Interviewer: A tyrosine sits among hydrophobic strand residues, bordered by charges, on our target, the major vault protein repeat domain-containing protein from unclassified Rotaria.

The target sequence is: MSSESLPSQTGPVYHILSFYYIHVLDQNTGVTRLEIGPKTFFRQDNETITLGPEKMIILPPRHYCVVENPVVKNDIGQIQFDENGQVKLLHGDIEIRLDKDYKEPFPLYPGETLREAF

The starting 81-residue minibinder is: SSEEARKEFREALEELAEEYGMNEKAWMKYLYKLRDLSPDEAKDYVDDISEEEADMILDLMEEYGISPDEALEELEEIIEQ

Predicted structure:
């Protein structure tokens, strides 16, 4: 069965390409984290791939997107994590992401949802 | 709404943007929320839009018969300029 775009998906070794990312659940802690390529990712027995490999979002000039449950950011724009390393989200909120603020490809953190791209 | 109404709405929205400085993210968020919230609920939801800005945008939409989706499209065109 062919996939539209992805490398090997079933073994304990995942080759995450440049501009791709995955979400990994650590079942011992219950924390889901982001892993960004390029890298060789070695899945442990206590880990589950919950998303990806997924291509990063690229906003063309004069485009934007709407992200639901966006990550919490502090006053200087740093993404906030709880004491266990789980990313904090603004549940039920949205974020408008403009091309002028997101010139580089970016991933979605665990729990963020891409609603629309314009 | 008619093509003429949308053009007049866009011109009025541009004048409002010049007067207050365009608060791109807040205005887009307000219009986006108007798709499924009442005007009062949308104003309360969006922290960084003034009540005056929100009311003026809503008044323009009502004057020209512009839906939230149409208003978003016109705002997008202004931002693209």
């Amino acid at each position: 069965m062919s996939s539209e775009s992805l490398p090997s998906q079933t073994g304990p070794v995942y080759h995450i390409l440049s501009f791709y990312y995955i979400h990994v659940l650590d079942q011992n802690t219950g924390v889901t984290r982001l892993e960004i390529g390029p890298k060789t990712f070695f899945r442990q027995d206590n880990e589950t791939i919950t998303l990806g490999p997924e291509k990063m979002i690229i906003l063309p000039p004069r485009h934007y997107c709407v992200v639901e449950n966006p990550v919490v950011k502090n006053d200087i724009g740093q993404i906030q994590f709880d004491e266990n390393g789980q990313v904090k989200l603004l549940h039920g909120d949205i974020e408008i992401r403009l091309d002028k603020d997101y010139k580089e490809p970016f991933p979605l953190y665990p729990g963020e949802t891409l609603r629309e791209a314009f | 709404s008619s093509e003429e109404a949308r053009k007049e709405f866009r011109e009025a929205l541009e004048e409002l943007a010049e007067e207050y400085g365009m608060n791109e993210k807040a205005w887009m968020k307000y219009l986006y929320k108007l798709r499924d919230l009442s005007p009062d609920e949308a104003k309360d939801y969006v922290d960084d839009i003034s009540e005056e800005e929100a009311d003026m945008i809503l008044d323009l939409m009502e004057e020209y018969g512009i839906s939230p989706d149409e208003a978003l499209e016109e705002l997008e065109e202004i931002i693209e300029q």

How do they meet?

Designer: That tyrosine, target Y64, touches M28 on binder helix 2 and E76 on helix 5. Helix 2 also covers target V66, I94, I96 and L98, and forms salt bridges nearby. Every structure and outcome here is predicted, with nothing measured.

Interviewer: The first step changes binder E to N at position 76, I to L at 79 and E to N at 80. E76 hydrogen-bonds to target Y64, I79 has no steady contact, and E80 rests against target R62. Positive, negative or null for affinity?

Designer: Positive, by prediction, so this becomes the working design. N76 stays against target Y64 and hydrogen-bonds to R62's backbone, while L79 grazes target L98 and K100. N80 touches target R62 and hydrogen-bonds to D99. Binder E77 gains a salt bridge to R62, and binder E24 leaves L98. No single edit can take the credit.

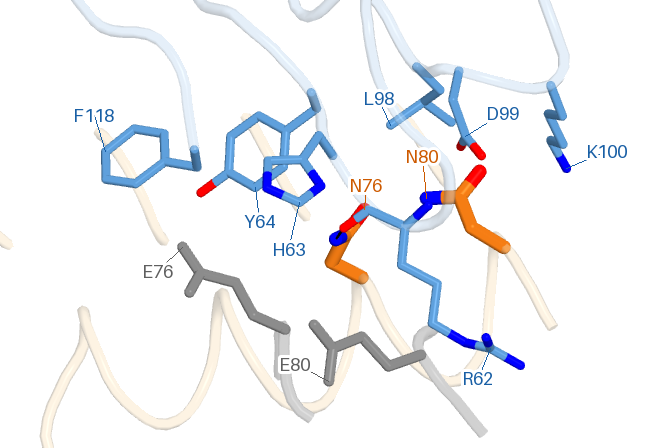
E to N at positions 76 and 80 near target R62, Y64 and D99, with old side chains gray, new ones orange and target residues blue. In every panel, a dashed line is a polar contact in that particular model; the text goes by what most predictions agree on, which may be fewer bonds.

Interviewer: How does N to R at position 76 fare, replacing those contacts with target R62 and Y64?

Designer: It is predicted to fare worse. Arginine keeps target Y64, hydrogen-bonds to H63's backbone and pairs with D99. Placing its charge near target R62 may offset those gains.

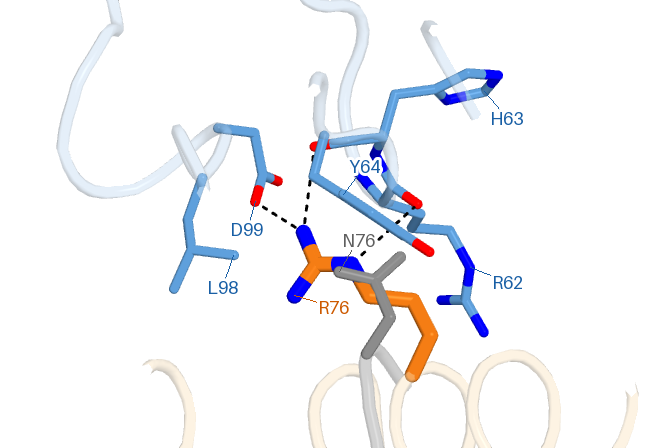
N to R at position 76, with target R62, H63, Y64 and D99.

Interviewer: How would you classify N to Y at position 76, replacing the same asparagine?

Designer: About neutral for predicted affinity, so N76 stays. The ring lies against target R62, H63, Y64 and L98, with hydrogen bonds to D99 and H63's backbone. More contacts need not mean improvement.

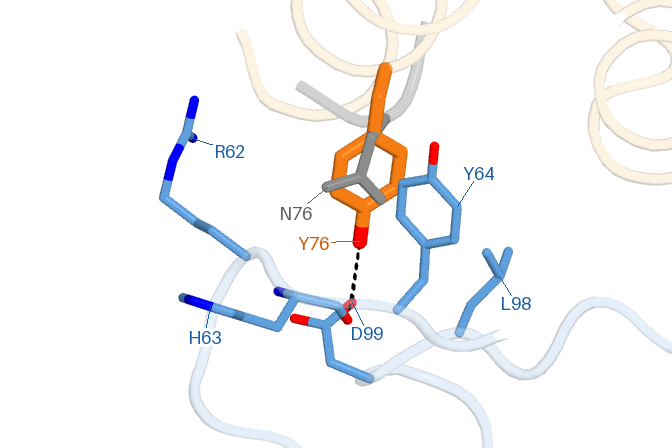
N to Y at position 76, with target R62, H63, Y64 and L98.

Interviewer: L72, on helix 5, only brushes target Y64. What does L to R at position 72 do to recognition?

Designer: Predicted recognition suffers greatly, and no reliable binding arrangement emerges. A long, charged side chain may fit this space poorly.

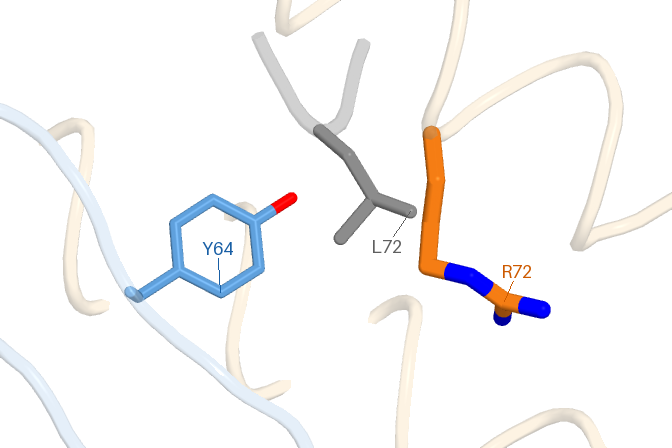
L to R at position 72, beside target Y64.

Interviewer: E14, on helix 1, has no steady target contact. Is E to R at position 14 beneficial?

Designer: No, it looks inconsequential and is dropped. Arginine finds no partner either, although binder E24 regains contact with target L98.

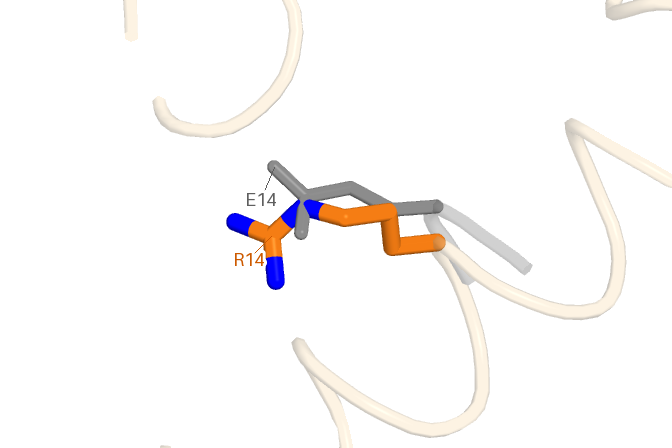
E to R at position 14, with no target residue near enough to draw.

Interviewer: E24, on helix 2, pairs with target K100 but sits near the like-charged D101. How do you rate E to W at position 24?

Designer: Strongly negative, most likely, with the binder's placement uncertain. Losing the salt bridge and adding bulk may outweigh any relief from repulsion.

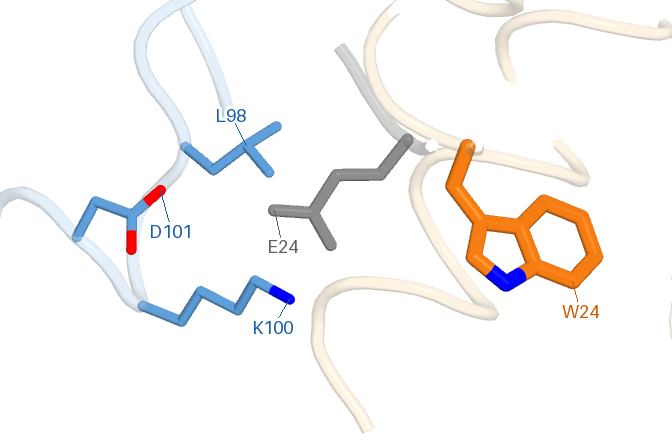
E to W at position 24, overlaid on the earlier pose near target L98, K100 and D101.

Interviewer: R35, also on helix 2, forms a salt bridge with target E116. How does R to M at position 35 fare?

Designer: Far worse in the prediction, with no dependable complex, probably because neutral methionine cannot replace that charge pairing.

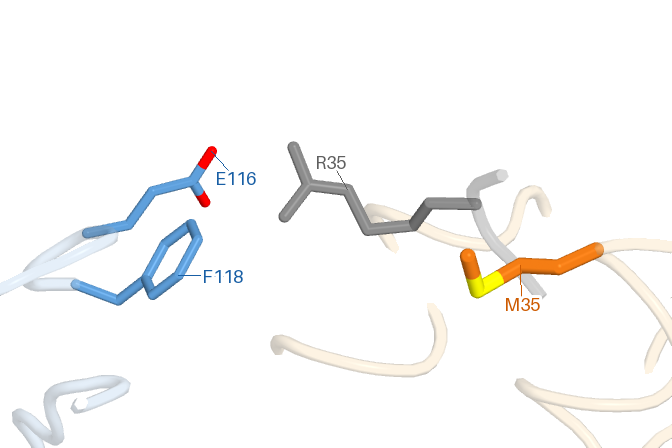
R to M at position 35, overlaid on the earlier pose near target E116 and F118.

Interviewer: M28 nestles against target Y64, I96 and L98. Classify M to A at position 28.

Designer: Sharply affinity-reducing, as modelled, and the pose is unresolved. Alanine is presumably too short to cover that hydrophobic patch.

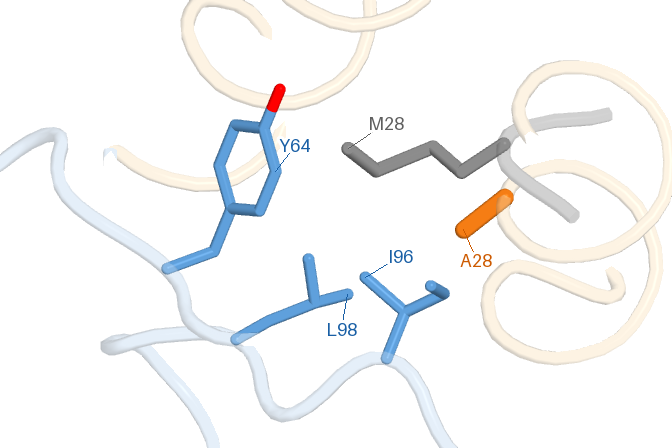
M to A at position 28, with target Y64, I96 and L98.

Interviewer: Take Y to R at position 32, N to L at 76 and E to F at 77. Y32 covers target V66, I94 and F118 and hydrogen-bonds to R115; the other two engage target R62. What happens to recognition?

Designer: It is expected to suffer badly, with no trustworthy pose. Aromatic packing and polar partners are removed together, so the blame cannot be divided.

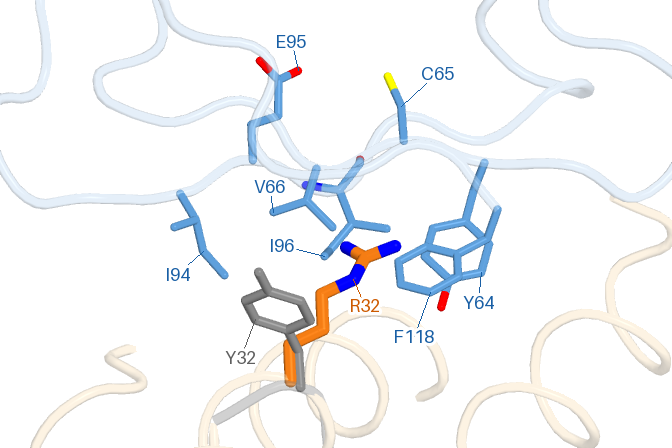
Y to R at position 32, overlaid on the earlier pose near target V66, I94 and F118.

Interviewer: K33, on helix 2, just grazes target I94. Is K to M at position 33 beneficial?

Designer: No, it is predicted to be highly detrimental, leaving the placement uncertain. That faint contact doesn't explain the loss.

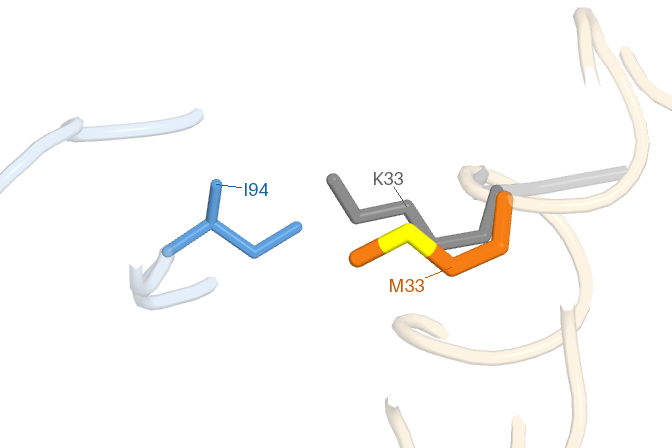
K to M at position 33, overlaid on the earlier pose near target I94.

Interviewer: Rate K to L at position 25, M to A at 28 and S to N at 67 together. K25 touches target L98 and pairs with D101, M28 covers the hydrophobic patch, and loop residue S67 has no steady partner.

Designer: Strongly negative, most likely, without a credible complex. The alanine edit did this alone, so the other two cannot be judged.

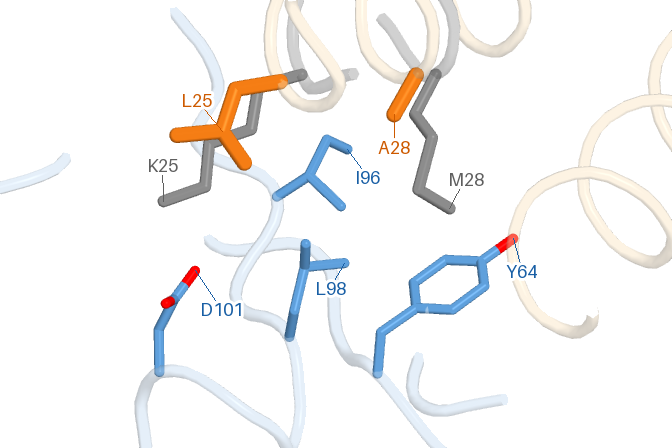
M to A at position 28 and K to L at 25, with target Y64, I96, L98 and D101.

Interviewer: Y45, on helix 3, hydrogen-bonds to target I94's backbone. How does Y to F at position 45 fare?

Designer: It is predicted to fare better and joins the working design. Phenylalanine rests against target D93 and I94. Without the hydroxyl, the ring may settle more comfortably.

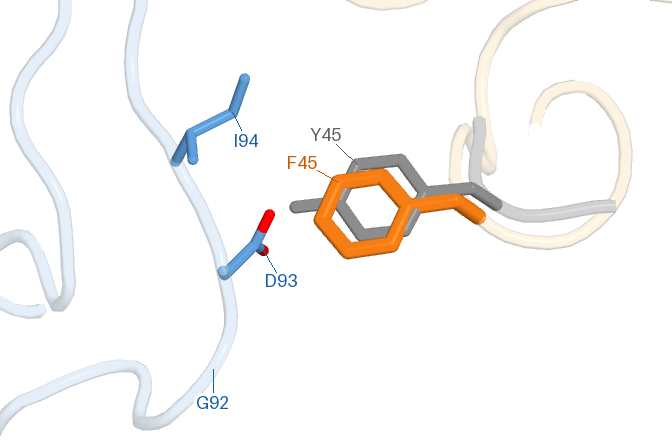
Y to F at position 45, with target G92, D93 and I94.

Interviewer: Returning to the light touch on target Y64, classify L to I at position 72.

Designer: Strongly affinity-reducing, by prediction. Isoleucine still brushes Y64, but binder M28 loses target Y64 and L98, and binder F45 loses target D93. Given the arginine result too, leucine's shape may support the surrounding interface.

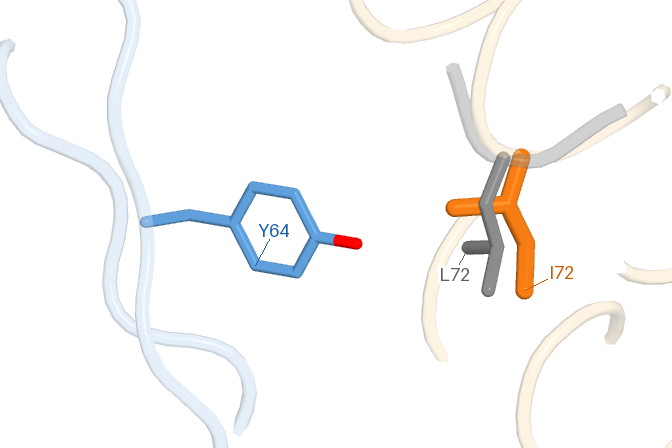
L to I at position 72, beside target Y64.

Interviewer: Y30, on helix 2, makes no lasting target contact. How does Y to F at position 30 affect recognition?

Designer: Modelled recognition improves, and the edit is kept. F30 has no steady contact either, but binder Y32 gains a hydrogen bond to target E116, perhaps through a small shift of the helix.

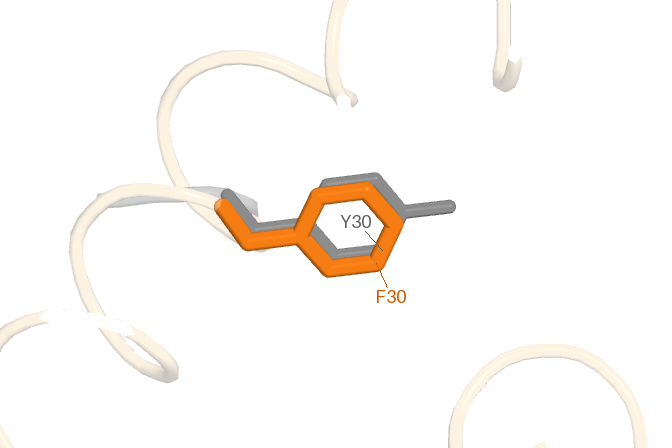
Y to F at position 30, with no target residue near enough to draw.

Interviewer: N80 now leans on target R62 and hydrogen-bonds to it through its own backbone. Is N to M at position 80 beneficial?

Designer: No, it is computed to be detrimental. Methionine touches target R62 and D99 without that hydrogen bond. This charged edge may prefer a small polar residue.

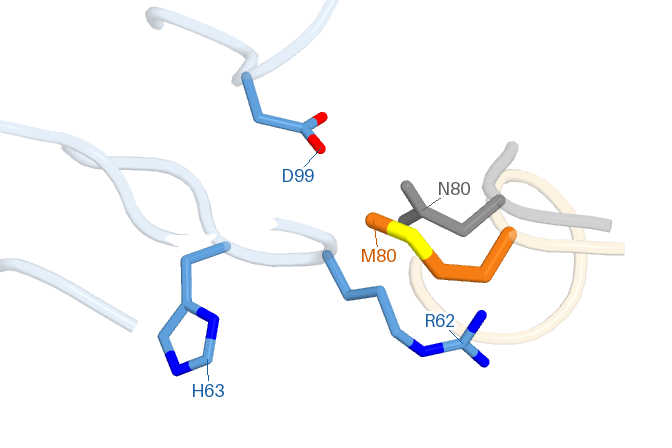
N to M at position 80, with target R62, H63 and D99.

Interviewer: Rate K to A at position 25, where lysine meets target L98 and D101.

Designer: Strongly negative, most likely. Alanine holds neither. Binder E24 and M28 also lose target L98, and binder Y32 loses its bond to target E116. Lysine's length and charge probably both help seat helix 2.

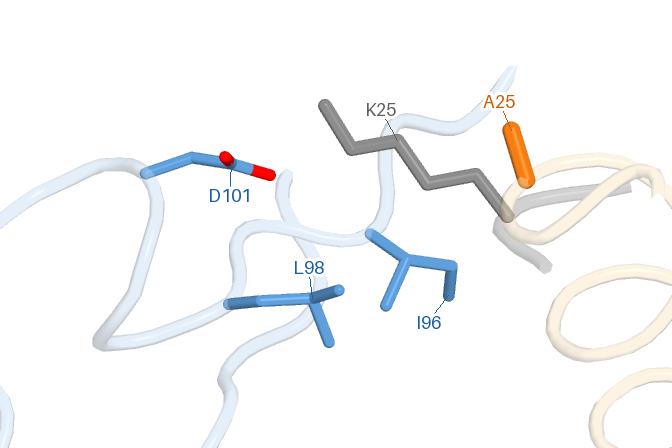
K to A at position 25, with target I96, L98 and D101.

Interviewer: L79 now rests against target L98. How does L to I at position 79, restoring the starting residue, fare?

Designer: Better, by prediction, so it is carried forward. Isoleucine only skims target L98 and K100, and those contacts don't explain the gain.

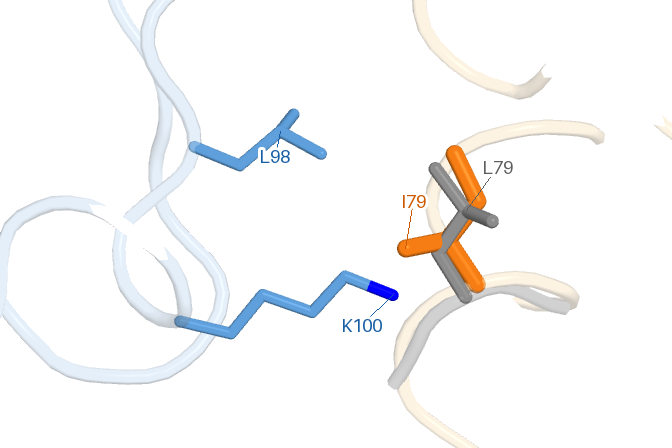
L to I at position 79, with target L98 and K100.

Interviewer: Classify M to S at position 28, R to Y at 35 and N to E at 80 together. The old residues meet the target's hydrophobic patch, E116 and R62, respectively.

Designer: Greatly affinity-reducing, as computed, with no reliable pose. That fits the earlier losses at 28 and 35, though this step isolates nothing.

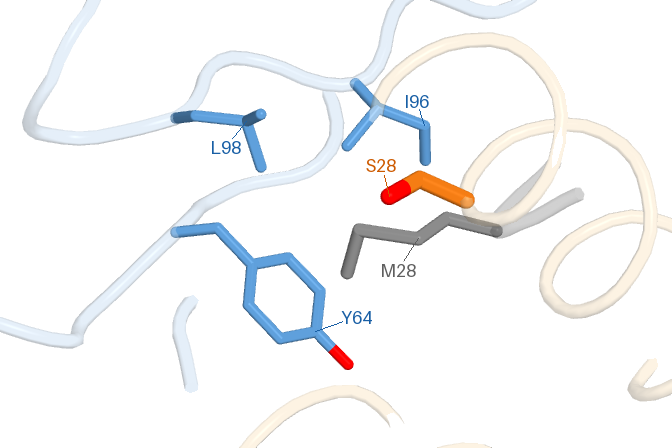
M to S at position 28, overlaid on the earlier pose near target Y64, I96 and L98.

Interviewer: Which design is best overall?

Designer: The one with Y to F at positions 30 and 45 and E to N at 76 and 80. It is predicted to bind far better than the start, with a confidently modelled interface.

Its sequence is: SSEEARKEFREALEELAEEYGMNEKAWMKFLYKLRDLSPDEAKDFVDDISEEEADMILDLMEEYGISPDEALEELNEIINQ

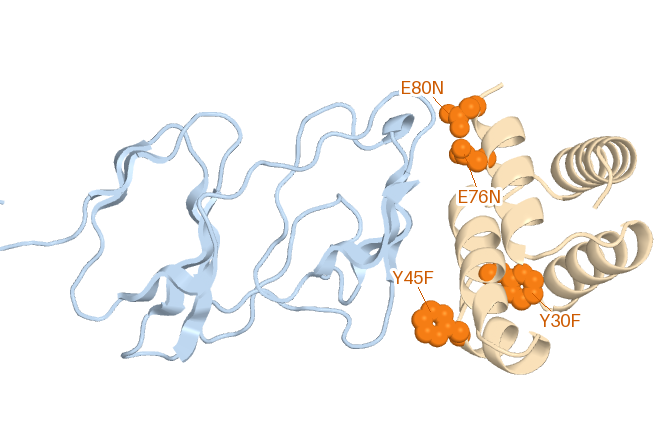
The final complex, with the target pale blue, the binder pale orange and side chains that differ from the start as orange spheres.

Interviewer: What does this target want from a binder?

Designer: The predictions favor a hydrophobic centre: methionine at 28 against target Y64, I96 and L98, tyrosine at 32 over target V66, I94 and F118, and phenylalanine at 45 beside target I94. Around it they favor complementary charges, with binder E24, K25, K29, R35 and E77 meeting target K100, D101, D93, E116 and R62, respectively. Asparagines at 76 and 80 suit the edge by R62, though 76 tolerates tyrosine.

They also favor binder F30, K33, L72 and I79, despite little or no direct contact. They argue against shrinking 28, removing the charges at 24, 25 or 35, placing arginine at 76 or methionine at 80, and assuming that a lightly touching residue is free to change.